The binding surface on this target, a DUF1737 domain-containing protein from Paracoccaceae, runs from one face of a helix across neighboring strands and loops. It presents a mixture of charged, polar and hydrophobic side chains to a 125-residue nanobody.

Target sequence: MSTLYRFLSEQDTSAFCHKVSKALAQGWTLYGSPTQSFDATYGVMRCGQAVIKEVAADYTPDMKLGEQ

Starting nanobody: EVQLVESGGGLVEAGGSLRLSCVASGLTDDIEALAWFRQVPGQEREFVSHIRLYGGSTYYADSVKGRFTISRDNAKNAMYLQMNELKPDDTAVYYCAARDSDNDDYSGQSYADFWGQGTQVTVSS

Computed backbone of the complex, before any changes:
Amino acid sequence: MSTLYRFLSEQDTSAFCHKVSKALAQGWTLYGSPTQSFDATYGVMRCGQAVIKEVAADYTPDMKLGEQ
Amino acid sequence: EVQLVESGGGLVEAGGSLRLSCVASGLTDDIEALAWFRQVPGQEREFVSHIRLYGGSTYYADSVKGRFTISRDNAKNAMYLQMNELKPDDTAVYYCAARDSDNDDYSGQSYADFWGQGTQVTVSS
């Protein structure tokens, strides 16, 4: 049994909210507070949110986190 | 299976315009963005633009901002890149790309999971 970690990131539009909501529907849970930061290269704000998930299998670096 | 086929490349004089097309098939609900990258021989693929499938937000590299416009036609499963005010430095092979929602990389060519074959754009001075 292992805990998986993802840091979801998106521009500060509803796309971020949909990205997080999709992860929640797939069994991920929120971890910590969301973040906002300024992306000076593109002049936009970005949002971030850590999510975690408990899985029965051992962690493997050979697979995408969302597929474990 | 995701398949991406680019078209619309060619030779154009500096200051001119081209429109690239990408026909996408096999897109699953897990595809969250479509993108354009470009590559000059001997270099890694360079980000040009992307469009988010939810909400339609667009994003551009600084070098093309104001000159290039990405758009999408859901009915035709097509993505376009309108390239105006072309410069010799825009000469490259242009790739259509797609990003899976399970991808945790946000920079470089690892941003995308699926790639087309590329279409050549050559801008003469």

All structures and outcomes here come from computation, not from binding measurements. Residues are numbered sequentially along each chain, rather than by an antibody scheme. Each variant is built on and compared with the baseline, the best design so far. The first baseline is the starting nanobody, which cannot be placed reliably on the target.

## Variant 1: R52Y + Y59L

With R52Y + Y59L in CDR2, predicted affinity increases greatly. A defined complex emerges, with binder Tyr52 against target Glu10 and Ala15, and binder Leu59 against target Tyr42 and Val44. An aromatic ring and a branched hydrocarbon both offer surface to bury, although this comparison cannot divide the credit. Both swaps enter the baseline.

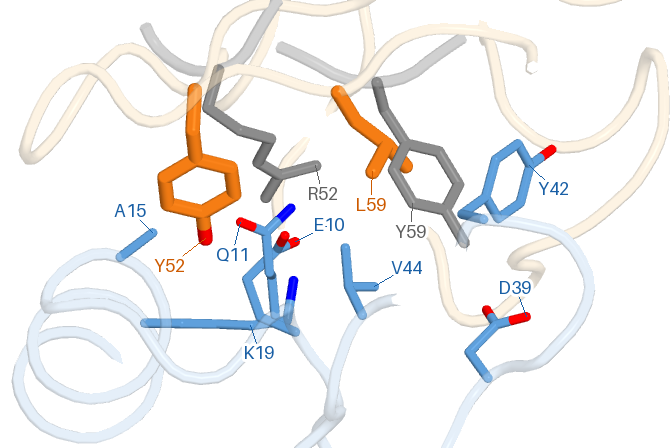
R52Y + Y59L, with old side chains in gray, new ones in orange, and target residues including Glu10, Ala15, Tyr42 and Val44 in blue. In every panel, a dashed line is a polar contact in that particular model; some don't hold up in repeat predictions, and the text doesn't count them.

## Variant 2: Y106K

The CDR3 swap Y106K ranks far worse. Binder Tyr106 touches target Ser9 and Lys19 and hydrogen-bonds to the Ser9 backbone. Lysine still reaches Ser9, but loses the bond and brings a positive charge near Lys19. Repulsion probably adds to the cost of the missing bond, and the swap is dropped.

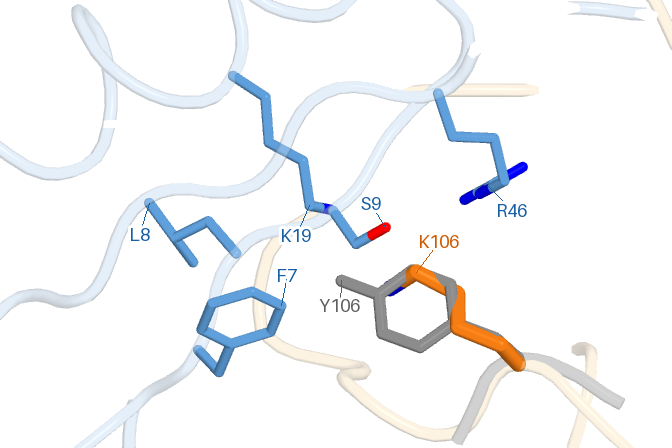
Y106K beside target Phe7, Ser9, Lys19 and Arg46.

## Variant 3: D30I + R99N

Combining D30I in CDR1 with R99N in CDR3 is computed to be strongly unfavorable. In the baseline, binder Asp30 only grazes target Lys22 and Gln26, while binder Arg99 sits near the similarly charged target Lys19. The variant has no reliable binding geometry, a loss these sparse contacts do not explain. Neither swap is kept.

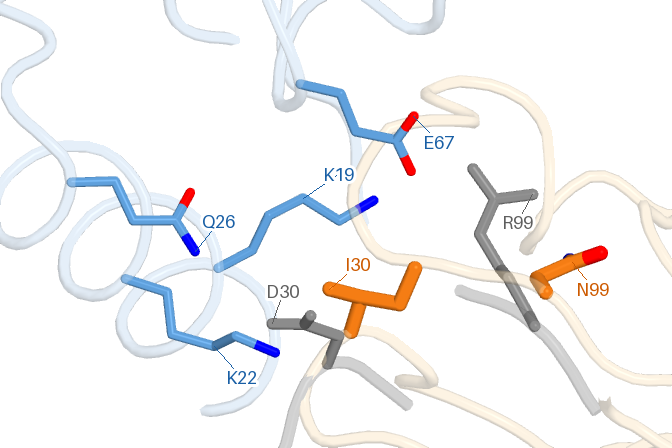
D30I + R99N near target Lys19, Lys22 and Gln26.

## Variant 4: R99Y + Y106F

The CDR3 pair R99Y + Y106F gives a much poorer predicted binder, with no dependable placement on the target. Phenylalanine lacks the hydroxyl through which binder Tyr106 bonds to the backbone of target Ser9. That may matter, but so may replacing binder Arg99, which also changes in the preceding variant. The baseline stands.

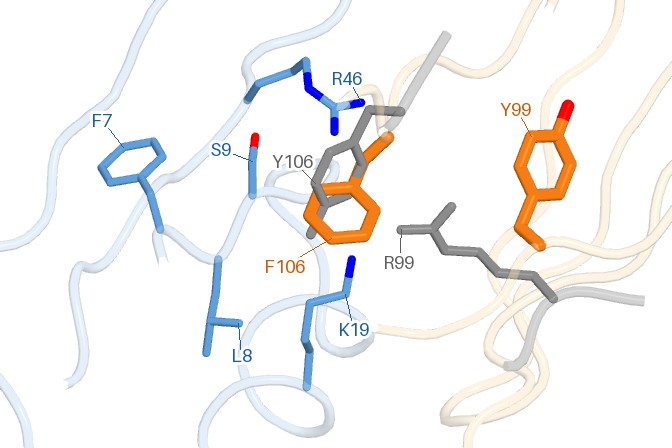
R99Y + Y106F with target Phe7, Ser9, Lys19 and Arg46.

## Variant 5: D102Q + D104E

Also in CDR3, D102Q + D104E is expected to hurt severely. Binder Asp102 lies against target Lys64 and Gly66, near the negative Glu67, and binder Asp104 forms a salt bridge with target Arg6. Both replacements are longer and may fit poorly, but the new complex is too uncertain to show how. Both aspartates stay.

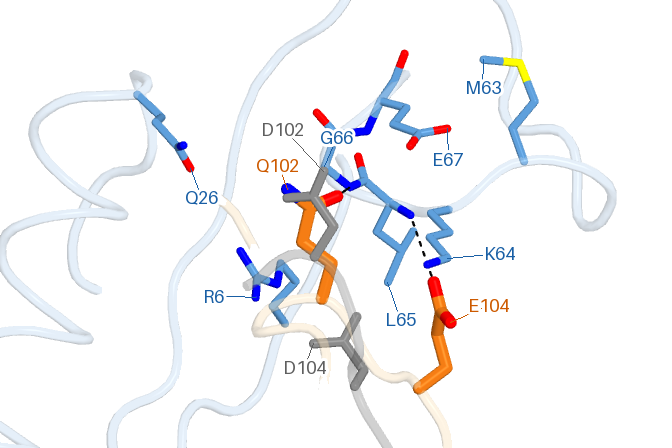
D102Q + D104E near target Arg6, Lys64, Gly66 and Glu67.

## Variant 6: D29Q

The CDR1 swap D29Q leaves predicted affinity essentially unchanged. Either residue hydrogen-bonds to target Lys22 through its own backbone, which probably explains why the side chain makes little difference. The baseline retains Asp29.

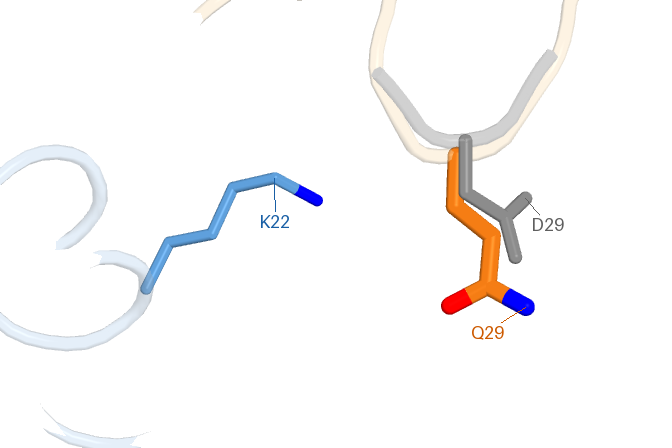
D29Q next to target Lys22.

## Variant 7: E32L

E32L, in CDR1, is computed to be favorable. Binder Glu32 gives up a salt bridge with target Lys19, and leucine instead rests against target Glu10 and Lys19. Elsewhere, binder His50 and Tyr52 gain hydrogen bonds to target Gln11 and Glu10, respectively, and binder Asp30 settles against target Lys22. Binder Asp29, Thr58 and Lys65 lose hydrogen bonds.

Removing a negative charge near target Glu10 while adding nonpolar contact plausibly outweighs these losses. Leu32 joins the baseline.

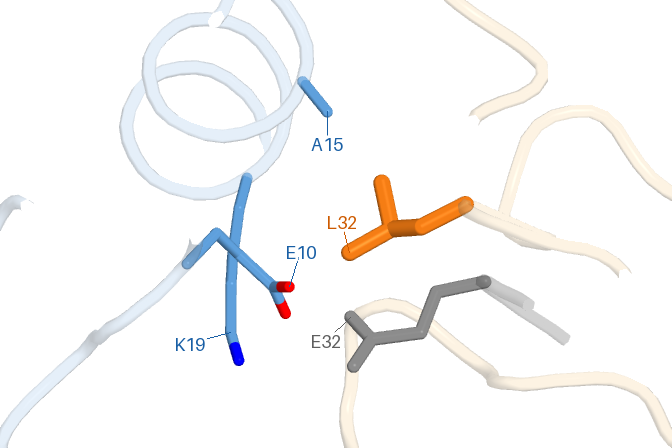
E32L among target Glu10, Ala15 and Lys19.

## Variant 8: L32F

At the same position, L32F ranks far worse. The ring keeps leucine's partners and also reaches target Ala15 and His18. However, binder Tyr54 loses contact with that alanine, and binder Asp102 loses a salt bridge to target Lys22. The larger side chain seems to disturb the surrounding fit, despite a new hydrogen bond between binder Tyr106 and target Lys19. Leucine remains.

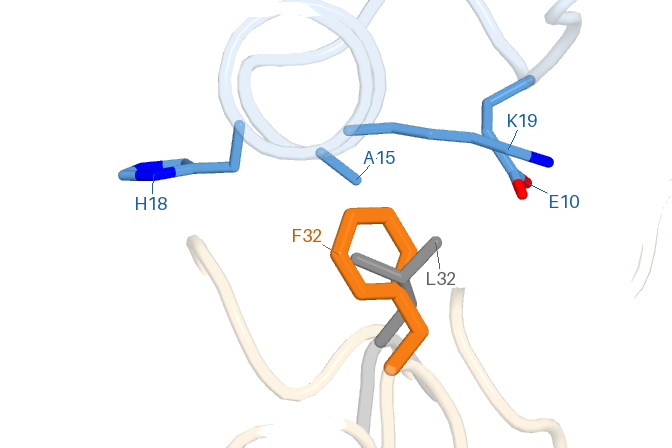
L32F with target Glu10, Ala15, His18 and Lys19.

## Variant 9: L32H

Predicted affinity decreases with L32H. Histidine hydrogen-bonds to target Glu10 but lacks leucine's contact with target Lys19. Binder Asp30 and Tyr54 also lose their packing against target Lys22 and Ala15, respectively. The site appears to suit a moderate aliphatic side chain better than either ring, and the baseline keeps Leu32.

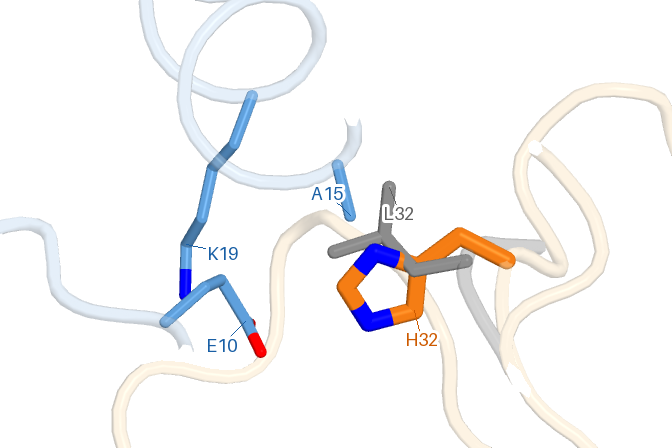
L32H beside target Glu10, Ala15 and Lys19.

## Variant 10: H50F + Y52W

The CDR2 pair H50F + Y52W is computed to be highly unfavorable. Phenylalanine cannot reproduce the hydrogen bond from binder His50 to target Gln11. Tryptophan still covers target Gln11 and Ala15, but loses tyrosine's bonds to target Glu10 and the Gln11 backbone. Binder Leu59 also slips off Gln11. The lost polar contacts are a likely cause, though neither swap is isolated. Both are discarded.

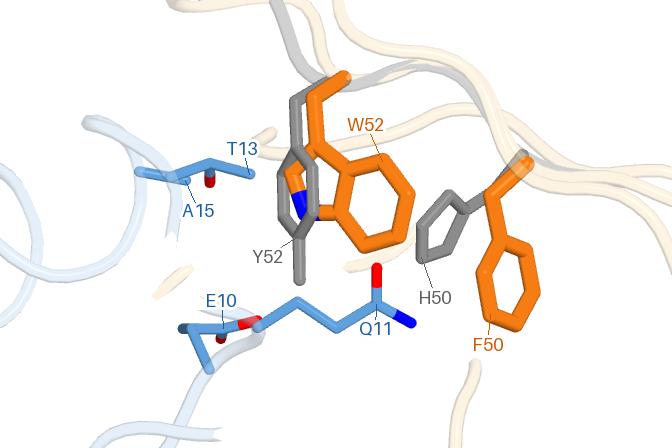
H50F + Y52W near target Glu10, Gln11, Thr13 and Ala15.

## Variant 11: S57T + D100S

Together, S57T in CDR2 and D100S in CDR3 are expected to help. Binder Ser57 scarcely reaches target Thr13, whereas threonine, with its extra methyl group, sits against it and forms a hydrogen bond. Binder position 100 has no persistent target contact before or after. The contacts point toward Thr57, but an indirect effect of Ser100 on its loop remains possible. Both are carried forward.

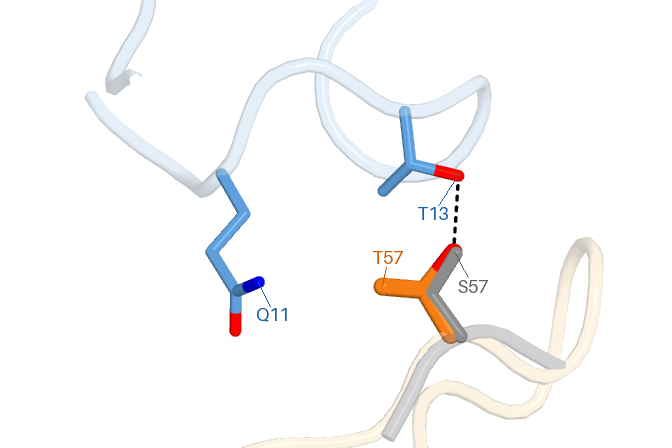
S57T beside target Gln11 and Thr13.

## Variant 12: L59Y

L59Y, which restores the starting residue in CDR2, makes a far poorer predicted binder. Leucine contacts target Gln11, Tyr42 and Val44. Tyrosine adds a hydrogen bond to Gln11 but loses Tyr42, and binder Thr57 disengages from target Thr13. This single reversal shows that binder Leu59 matters in its own right, probably through a compact hydrophobic fit. It stays in the baseline.

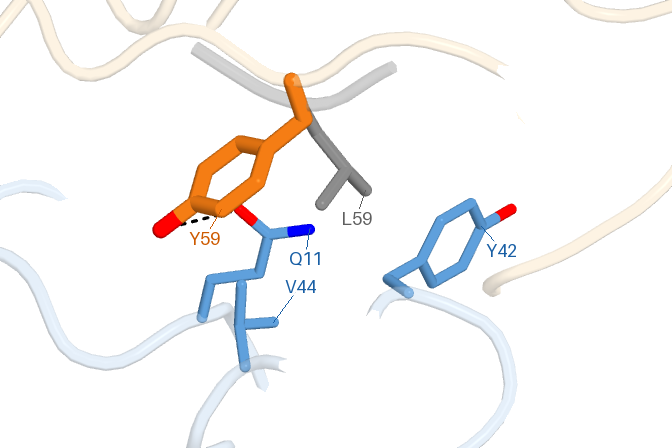
L59Y with target Gln11, Tyr42 and Val44.

## Variant 13: G55N

The CDR2 swap G55N ranks worse. Glycine only brushes target Ser14, and asparagine makes similarly faint contact with target Thr13 and Ser14, while binder Thr57 loses its hydrogen bond to Thr13. Glycine may permit a loop shape that positions this threonine, and it is retained.

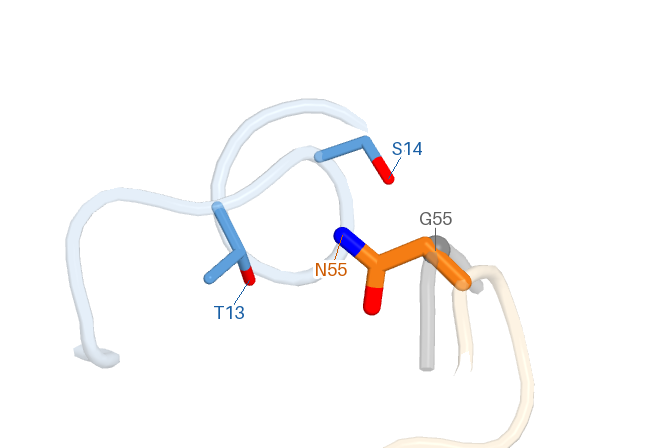
G55N near target Thr13 and Ser14.

## Variant 14: N103Y + Y106W

In CDR3, N103Y + Y106W is expected to hurt. The backbone at binder position 103 bonds to target Lys19 either way. Tryptophan keeps the bond to the target Ser9 backbone and spreads onto target Glu10, Tyr42 and Arg46, but loses tyrosine's bonds to target Lys19 and the Phe7 backbone. Binder Tyr52, Thr57 and Leu59 also lose contacts, suggesting that the added bulk shifts CDR2. The pair is not adopted.

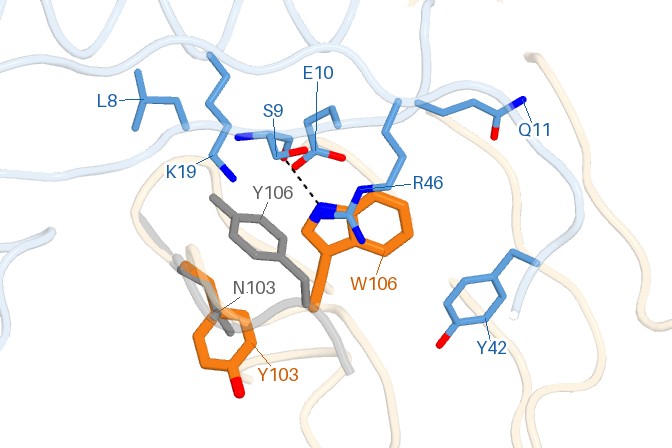
N103Y + Y106W among target Ser9, Glu10, Lys19, Tyr42 and Arg46.

## Variant 15: R99H + Y106D

The CDR3 combination R99H + Y106D ranks about level with the baseline. Histidine replaces arginine's salt bridge to target Glu10 with a hydrogen bond and removes a like charge near target Lys19. Aspartate trades tyrosine's hydrogen bonds for a salt bridge with target Arg46, while binder Thr57 loses its bond to target Thr13. Gains and losses apparently cancel, and the baseline is unchanged.

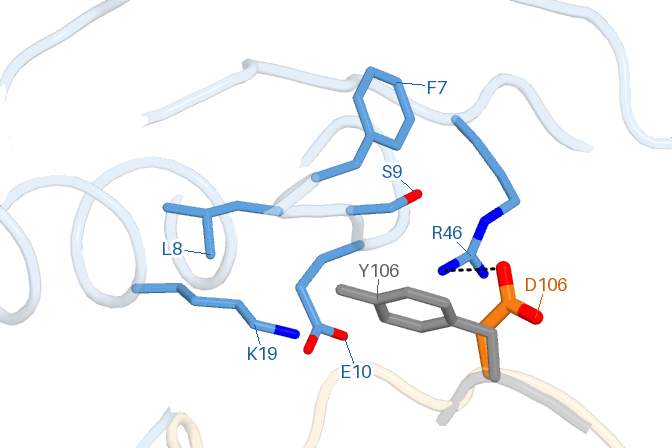
Y106D with target Phe7, Ser9, Glu10, Lys19 and Arg46.

## Variant 16: Y52N

With Y52N in CDR2, predicted affinity decreases sharply. Binder Tyr52 lies across target Glu10, Gln11, Thr13 and Ala15, hydrogen-bonding to Glu10 and the Gln11 backbone. Asparagine merely skims Thr13, and binder Thr57 loses its bond there. A short polar side chain seems unable to replace the ring's reach and surface. Tyrosine is kept.

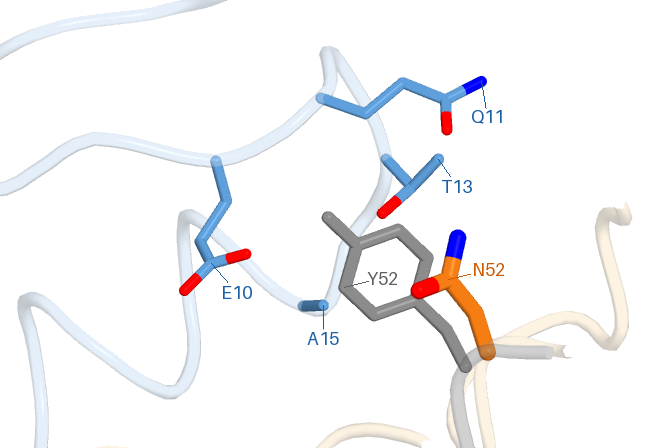
Y52N beside target Glu10, Gln11, Thr13 and Ala15.

## The resulting design

The best design is variant 11, carrying E32L + R52Y + S57T + Y59L + D100S. It ranks far better than the start, and its interface is predicted with confidence.

Final nanobody: EVQLVESGGGLVEAGGSLRLSCVASGLTDDILALAWFRQVPGQEREFVSHIYLYGGTTLYADSVKGRFTISRDNAKNAMYLQMNELKPDDTAVYYCAARSSDNDDYSGQSYADFWGQGTQVTVSS

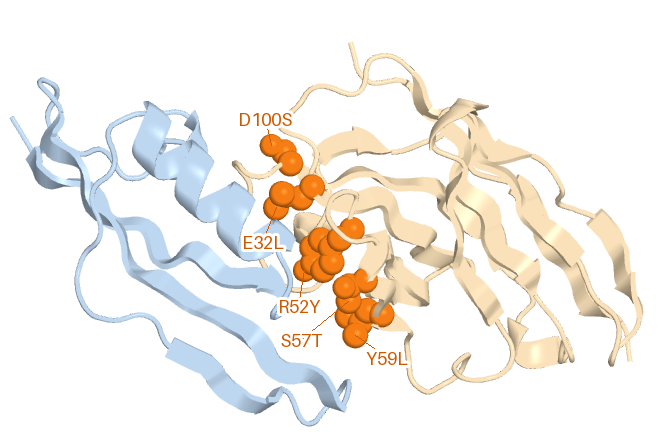
The whole final complex, with the target in pale blue, the binder in pale orange, and side chains that differ from the start as orange spheres.

## What the target asks of a binder

The predictions favor a close fit around target Glu10, Gln11, Thr13 and Ala15. Binder position 52 prefers tyrosine, which combines broad packing with hydrogen bonding, supported by binder His50 and Thr57. Leucine suits binder position 32, among target Glu10, Ala15 and Lys19. It also suits binder position 59, against target Val44 and Tyr42, the latter shared with the binder's framework Phe47.

Around this core, the modelled interface is polar. Binder Asp30 and Asp102 pair with target Lys22, binder Asp104 with target Arg6 and Lys19, and binder Arg99 with target Glu10, although none of these binder residues is tested alone. Binder Tyr106 bonds to the backbone of a target strand, and aspartate there ranks comparably when accompanied by histidine at 99.

In the binder, the predictions argue against lysine at 106, phenylalanine or histidine at 32, tyrosine at 59, and asparagine at 52 or 55. An extra hydrogen bond or a larger ring can come at the expense of neighboring contacts, so the favored side chains are those that fill their own site while leaving the rest of the interface engaged.